# Side-chain requirements of an antibody Fv against an anti-sigma factor antagonist

The target, an anti-sigma factor antagonist from Bacillales, has the sequence: MQIYQRSRVTILDIKSEVTIKNSDLFRTTMQRLLNHPSLHLILNLEHVTYLNSSALGIIADIAIKAKEAEKELVITGIQSPMNEIFEVVKFDTFMKIFSTAEEAIDYFEQH

The starting antibody Fv is: VH: QVQLVQSGAEVKKPGASVKVSCKAFGYTFTDHNIHWVRQAPGQGLEWVGWIAAFSGRTNYAQKFQGRVTMTRDTSISTAYMELSRLRSDDTAVYYCARFSSFPYVKDIWGQGTMVTVSS VL: DIQMTQSPSSVSASVGDRVTIACRASESISYYLNWYQQRPGKAPQLLIYAADYLESGVPSRFSGSGSGTDFTLTINSLQPEDFATYYCQQRSGNKRTFGGGTKLEIK

The predicted pose of the binder on its target:
């Protein structure tokens, strides 16, 4: 899990699956992303094939807190079949999802 | 038209409380925070805190912790700020505002509410 | 809470002058700094966000610069309507802090 900045956007790249073994690390890293001074936050999942239910809950909690802190958290790179899970839990009703990080960066550069 | 309309001026004695209202028009109230900012006569702007209209969560400046309470009623698109144990140096104009946020929205400020605290 | 130190507290200048106002944060706020203009008897109005982006409708004689802890508002070719008080505001994290203000007086 790696946080880096590109332009005025801060990106969290998840390099592998989120399971019970790394759930605490994921929670801590998501909190670091939320608390970054940047207002434009990307959770990049392009390399992720599996997220457990705890990870989905962490994402939802952080997205709500980001909105309340007047930041925008978006998700990028969701692959099949994980995109179906995000539709079932209705993540697209309270956060934007883009195919690529580049699309999200372009979105943020418009404000 | 998007606007924030505040309750009228208040005169209070030291030790009392005041509750100022801020009603939102022309946008989805629950999409954005409401901030409160005060300005004593001849002085600068001082941020008091915000309330998230969606959840009711609050965040206060350290100076006001323990004396300020922010609430909202989503059924009437109205935010409230209550300041207790008033002192003469709480005399100020109190503004509510929706600051620009994501997705981009324009800054909108209420007209201000004068609160005078005097013996 | 992050403190914002603004200087000078006041400045007198003539129409056509270039005026520079400084703002310093007690810790890094990246580029998350806004500039506000407040005319007498009015609510503040946003001029510049994210250190250097002009708000819609703001004249191009206004510009912002800086990042981290040190920020500057510049007004090129001062106009009579620029008589006002100017405030910086940090928006790093989940709180806001205003600077003490700079009163700009037209000679």
């Amino acid at each position: 899990m790696q946080i880096y900045q590109r332009s005025r956007v801060t990106i969290l790249d998840i390099k592998s699956e989120v399971t019970i073994k790394n759930s605490d690390l994921f929670r801590t890293t998501m909190q670091r992303l939320l608390n970054h001074p940047s207002l434009h936050l990307i959770l990049n999942l392009e390399h992720v094939t599996y997220l457990n239910s705890s990870a989905l809950g962490i994402i939802a909690d952080i997205a709500i807190k980001a909105k309340e802190a007047e930041k925008e958290l978006v998700i990028t790179g969701i692959q099949s079949p994980m995109n179906e899970i995000f539709e079932v839990v209705k993540f697209d009703t309270f956060m934007k999802i883009f195919s690529t990080a580049e699309e999200a960066i372009d979105y943020f550069e418009q404000h | 038209q998007v606007q924030l309309v505040q309750s009228g001026a208040e005169v209070k004695k030291p030790g009392a409380s005041v509750k100022v209202s801020c009603k939102a028009f022309g946008y989805t109230f629950t999409d954005h925070n409401i901030h409160w900012v005060r300005q004593a006569p001849g002085q600068g702007l001082e941020w008091v805190g915000w309330i998230a209209a969606f959840s009711g969560r609050t965040n206060y400046a350290q100076k006001f912790q323990g004396r300020v309470t922010m609430t909202r009623d989503t059924s009437i698109s109205t935010a409230y700020m209550e300041l207790s144990r008033l002192r003469s140096d709480d005399t100020a104009v109190y503004y509510c505002a929706r600051f620009s946020s994501f997705p981009y929205v324009k800054d909108i400020w209420g007209q201000g509410t004068m609160v005078t605290v005097s013996s | 809470d992050i403190q914002m130190t603004q200087s000078p507290s006041s400045v007198s200048a003539s129409v056509g002058d270039r005026v520079t106002i400084a703002c310093r944060a007690s810790e890094s706020i990246s580029y998350y700094l806004n500039w506000y203009q407040q005319r007498p008897g009015k609510a503040p109005q946003l001029l510049i966000y994210a250190a250097d982006y002009l708000e819609s409708g703001v004249p191009s004689r206004f510009s912002g610069s800086g990042s981290g802890t040190d920020f500057t508002l510049t007004i090129n070719s001062l106009q009579p309507e620029d008589f006002a008080t100017y405030y910086c505001q940090q928006r790093s994290g989940n709180k806001r802090t205003f600077g003490g203000g700079t009163k700009l007086e037209i000679k």

Residues are numbered sequentially along each chain, not by an antibody scheme. One side of the site runs from target K67 and E68 in a helix, through loop residues E70 and K71, to E72 in a strand, and faces mainly the heavy chain. The other, mainly facing the light chain, includes target R8 and the P37–L39 loop. All structures and effects on binding described here are computed, not measured.

## 1. Heavy-chain R57→D

The mutant bearing heavy-chain R57→D is predicted to bind about as well as the starting design, which is retained. In CDR-H2, a salt bridge to target E68 gives way to a close approach of like charges. The contacts do not explain why this is tolerated.

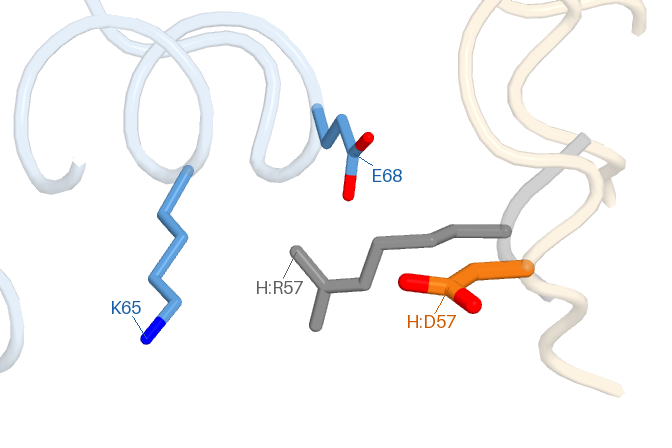
Heavy-chain R57→D, with the old side chain in gray, the new in orange, and target K65 and E68 in blue. These views use one predicted model apiece and draw its polar contacts as dashes; only those that persist from model to model count as bonds in the text.

## 2. Heavy-chain N33→H

For heavy-chain N33→H, the model expects binding to fall sharply. The CDR-H1 asparagine hydrogen-bonds to the backbone of target E68 and rests against target E70. A bulkier ring may not fit there, although the mutant cannot be placed reliably enough to tell.

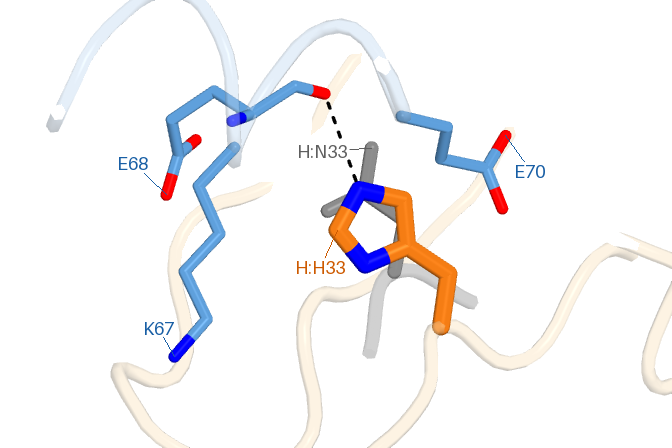
Heavy-chain N33→H beside target K67, E68 and E70.

## 3. Heavy-chain F102→P

Predicted binding after heavy-chain F102→P is improved, and the substitution is carried forward. At this CDR-H3 position, proline keeps the phenylalanine's contacts with target H40, K71 and E72 but not L39 or H111. Heavy-chain F54 now meets target I64, and light-chain Y53 shifts from target R8 to H111. Proline may help by stiffening the loop while still offering a nonpolar surface.

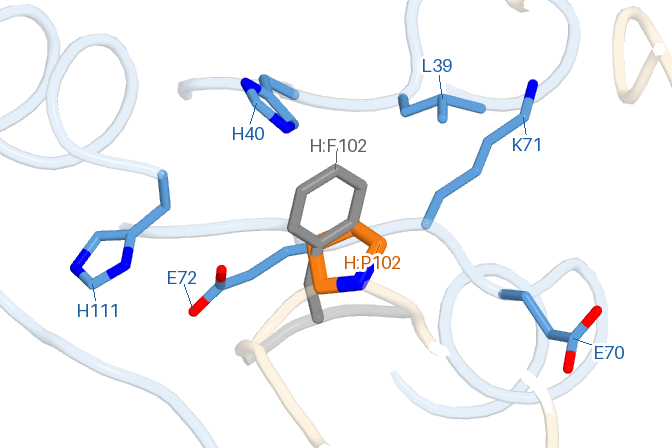
Heavy-chain F102→P among target L39, H40, E70, K71, E72 and H111.

## 4. Light-chain S92→M

As a result of light-chain S92→M, computed affinity is gained, and this mutant becomes the best design so far. The CDR-L3 serine has no persistent partner, whereas methionine reaches target P37. A longer, nonpolar side chain plausibly suits that hydrophobic ring.

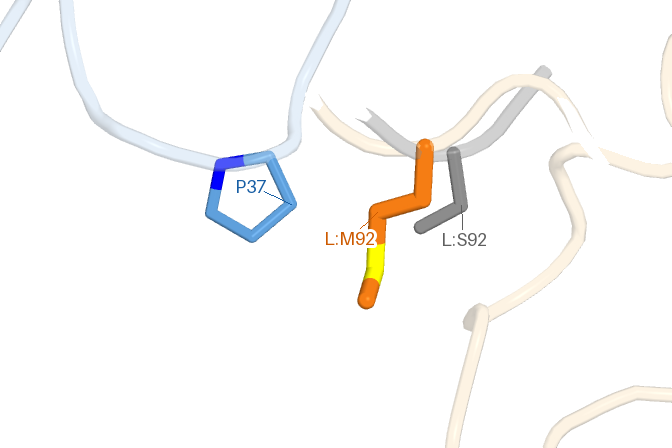
Light-chain S92→M beside target P37.

## 5. Light-chain R91→Y

Introduced into this binder, light-chain R91→Y is a large setback for predicted binding. Both CDR-L3 side chains lie against target L39, but only arginine hydrogen-bonds to the backbone of target E70. CDR-H3 also shifts, giving up contacts with target H40, E70 and E72 and gaining others with Y107 and H111. The arginine's bond may hold the surrounding interface in register.

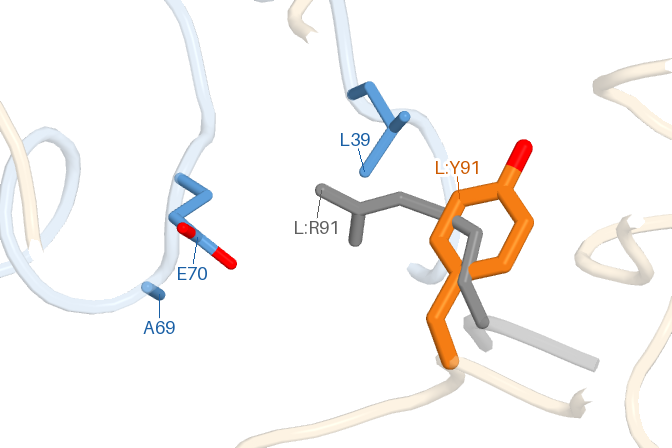
Light-chain R91→Y near target L39, A69 and E70.

## 6. Heavy-chain P102→S

The mutant bearing heavy-chain P102→S is expected to bind less well than the best design so far. There, proline nestles among target L39, H40 and E70–E72, whereas serine only grazes E72 and Y107. Neighbouring heavy-chain P103 leaves target E72 for Y107 and F108. Serine probably supplies too little rigidity and nonpolar surface.

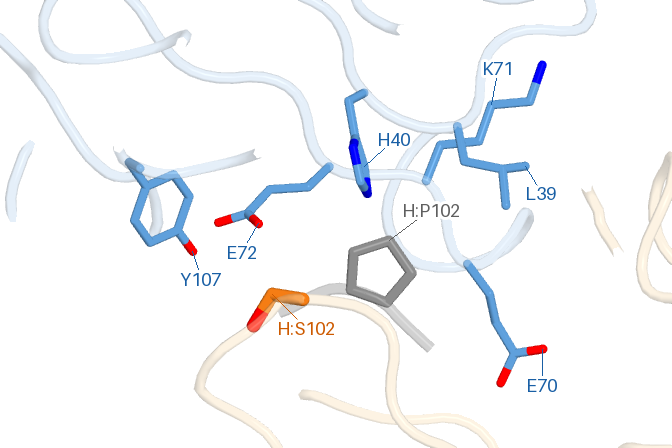
Heavy-chain P102→S among target L39, H40, E70–E72 and Y107.

## 7. Heavy-chain S55→P and light-chain D52→S

For heavy-chain S55→P with light-chain D52→S, the model expects a steep fall in binding. The CDR-H2 proline touches target E68 but cannot donate the former hydrogen bond. In CDR-L2, the salt bridge to target R8 dwindles to a glancing contact. Either loss, or both, could be responsible.

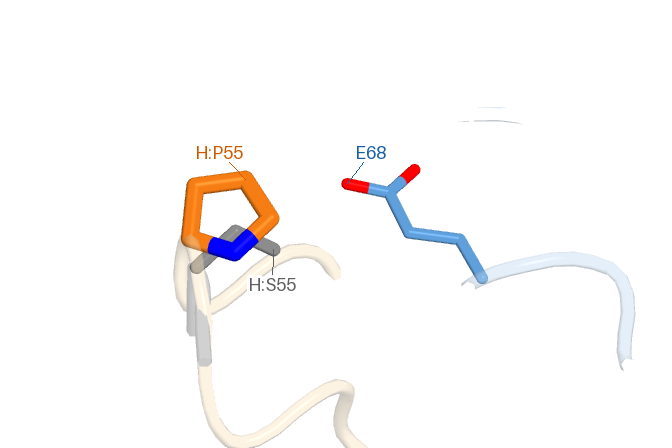
Heavy-chain S55→P beside target E68.

## 8. Heavy-chain A52→L and light-chain Y32→E

Modelled binding after heavy-chain A52→L and light-chain Y32→E is greatly reduced. In CDR-H2, leucine adds target K67 to the alanine's contact with E68, while heavy-chain S55 loses its hydrogen bond to that glutamate. In CDR-L1, tyrosine covers target P37–L39 and bonds to its backbone, but its replacement touches only P37. Crowding at the helix and charge beside a largely nonpolar loop are both plausible causes.

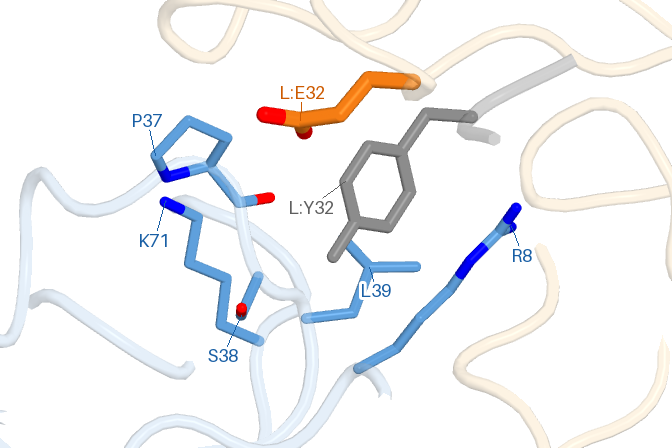
Light-chain Y32→E with target R8, P37, S38, L39 and K71.

## 9. Heavy-chain P103→L

As a result of heavy-chain P103→L, much predicted affinity is lost. Leucine touches target E72 as proline does, and only the contact of heavy-chain S101 with target E70 disappears. This scarcely explains so large an effect, which may reflect a role for proline in shaping CDR-H3.

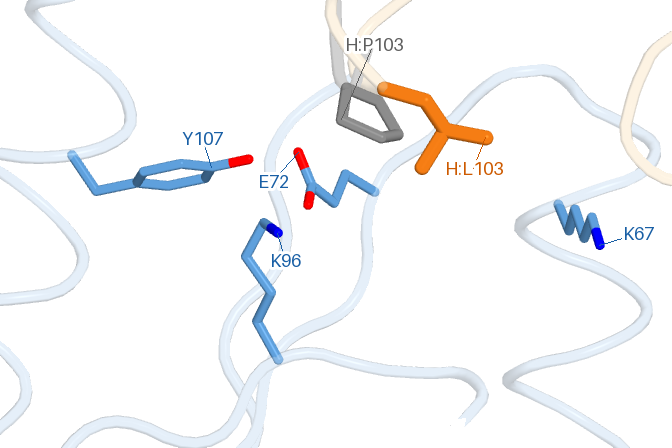
Heavy-chain P103→L with target K67, E72, K96 and Y107.

## 10. Heavy-chain P103→G and light-chain R96→Y

Introduced together, heavy-chain P103→G and light-chain R96→Y are a severe setback for computed binding. Glycine replaces packing against target E72 with a backbone hydrogen bond. In CDR-L3, tyrosine replaces the salt bridge to target E70 with a hydrogen bond. A looser loop and a missing charge pair could each contribute.

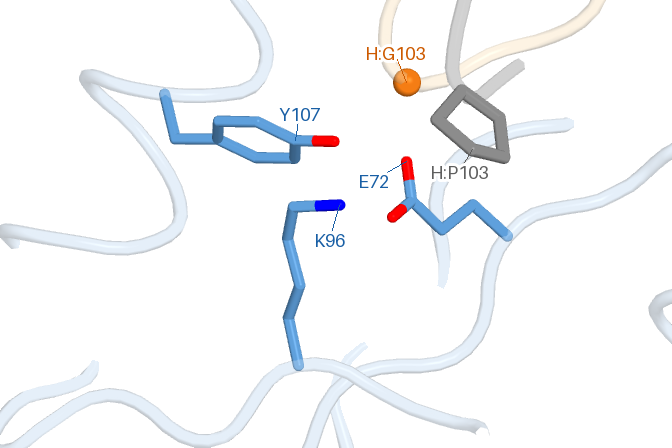
Heavy-chain P103→G with target E72, K96 and Y107.

## 11. Heavy-chain S101→G

The mutant bearing heavy-chain S101→G is predicted to hold the target about as well as the best design so far, and is not carried forward. The CDR-H3 serine leans on target E70, whereas glycine makes no lasting contact. That interaction appears dispensable.

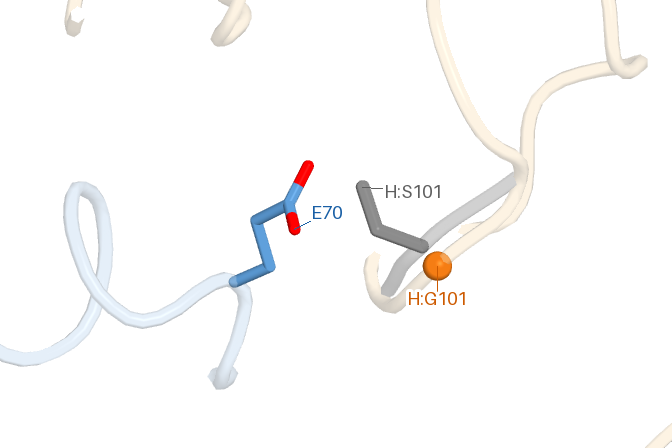
Heavy-chain S101→G beside target E70.

## 12. Light-chain R96→Y

For light-chain R96→Y alone, the model expects binding to fall. The salt bridge to target E70 again becomes a hydrogen bond, suggesting that this carboxylate prefers a positive partner. The loss is smaller than in mutant 10, which implies that heavy-chain P103→G adds its own cost there.

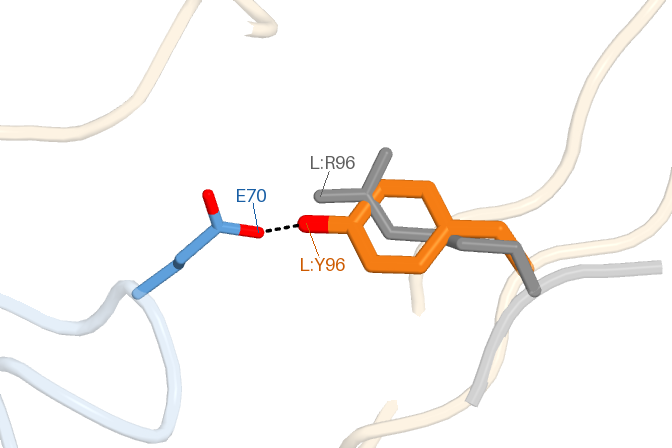
Light-chain R96→Y beside target E70.

## 13. Light-chain Y53→F

Predicted binding after light-chain Y53→F is reduced. The CDR-L2 tyrosine rests against target H111, whereas phenylalanine merely brushes target R8. The hydroxyl may help position the ring, although it has no evident hydrogen bond to the target.

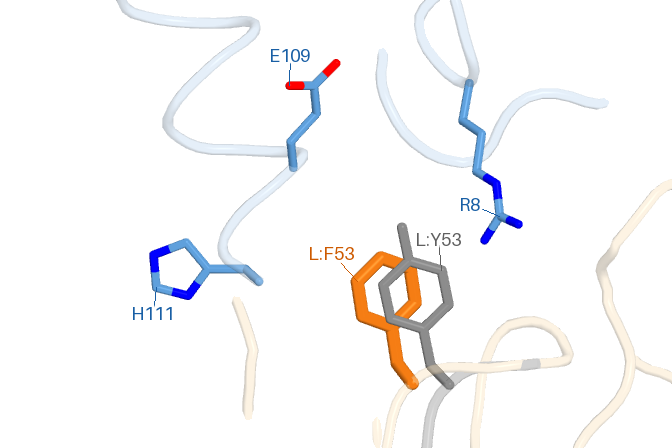
Light-chain Y53→F with target R8, E109 and H111.

## 14. Heavy-chain S55→T and light-chain Y32→L

As a result of heavy-chain S55→T and light-chain Y32→L, computed affinity rises substantially, and both are carried forward. Threonine preserves the hydrogen bond to target E68 while adding a methyl group. Leucine gives up the tyrosine's backbone bonds and its contact with target S38, but stays against the nonpolar P37 and L39. Light-chain S30 now touches target P37 and bonds to its backbone, and light-chain Y31 meets target S38. CDR-L1 may settle closer around the smaller side chain, but neither substitution can be credited alone.

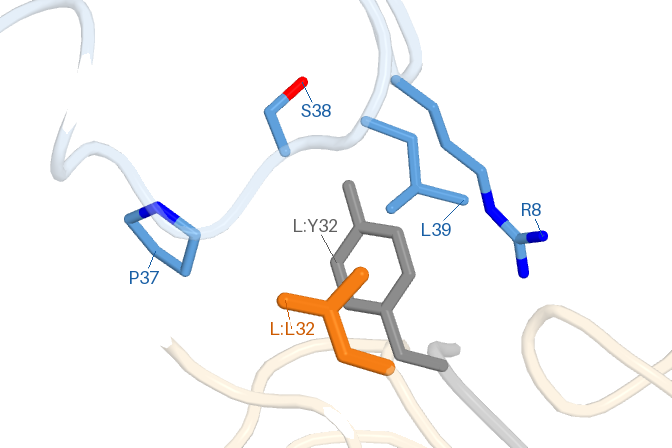
Light-chain Y32→L with target R8, P37, S38 and L39.

## 15. Heavy-chain R57→E

Introduced into this binder, heavy-chain R57→E is a setback for predicted binding. Glutamate still touches target E68, but like charges replace the salt bridge. Heavy-chain A52 loses its contact with target E68, and CDR-H3 rearranges, reaching target Y107 and Q110. Because aspartate is tolerated in mutant 1, repulsion alone seems insufficient; side-chain length or the altered background may matter.

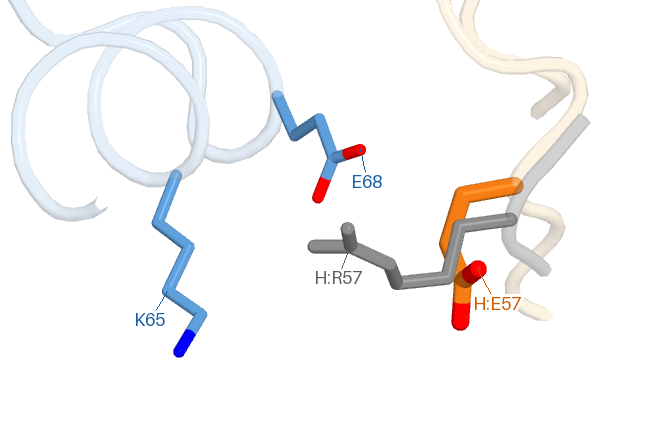
Heavy-chain R57→E near target K65 and E68.

## The resulting design and the target's preferences

The best design overall combines heavy-chain S55→T and F102→P with light-chain Y32→L and S92→M, and is predicted to bind far better than the start.

Its sequence is: VH: QVQLVQSGAEVKKPGASVKVSCKAFGYTFTDHNIHWVRQAPGQGLEWVGWIAAFTGRTNYAQKFQGRVTMTRDTSISTAYMELSRLRSDDTAVYYCARFSSPPYVKDIWGQGTMVTVSS VL: DIQMTQSPSSVSASVGDRVTIACRASESISYLLNWYQQRPGKAPQLLIYAADYLESGVPSRFSGSGSGTDFTLTINSLQPEDFATYYCQQRMGNKRTFGGGTKLEIK

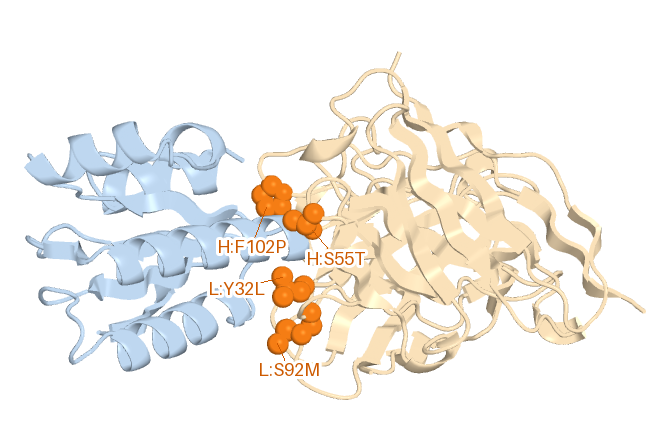
The final complex, with the target in pale blue, the binder in pale orange and the side chains that differ from the start as orange spheres.

Around target E68 and E70, the predictions favor hydrogen-bond donors and positive charge: asparagine at heavy-chain 33, arginine at light-chain 91 and 96, and probably a small hydroxyl-bearing residue at heavy-chain 55. The case for arginine at heavy-chain 57 is mixed. Near target H40 and E72, they favor proline at heavy-chain 102 and 103, while heavy-chain 101 tolerates glycine.

At target P37 and L39, they favor aliphatic side chains: methionine at light-chain 92 and, as modelled together with heavy-chain T55, leucine at light-chain 32. Light-chain Y53 is best retained, as probably is light-chain D52 opposite target R8.

The predictions argue against rings in place of the polar side chains around target E70, and against replacing the CDR-H3 prolines. With less certainty, since these appear only in paired substitutions, they also disfavor bulk at heavy-chain 52, proline at heavy-chain 55 and negative charge at light-chain 32.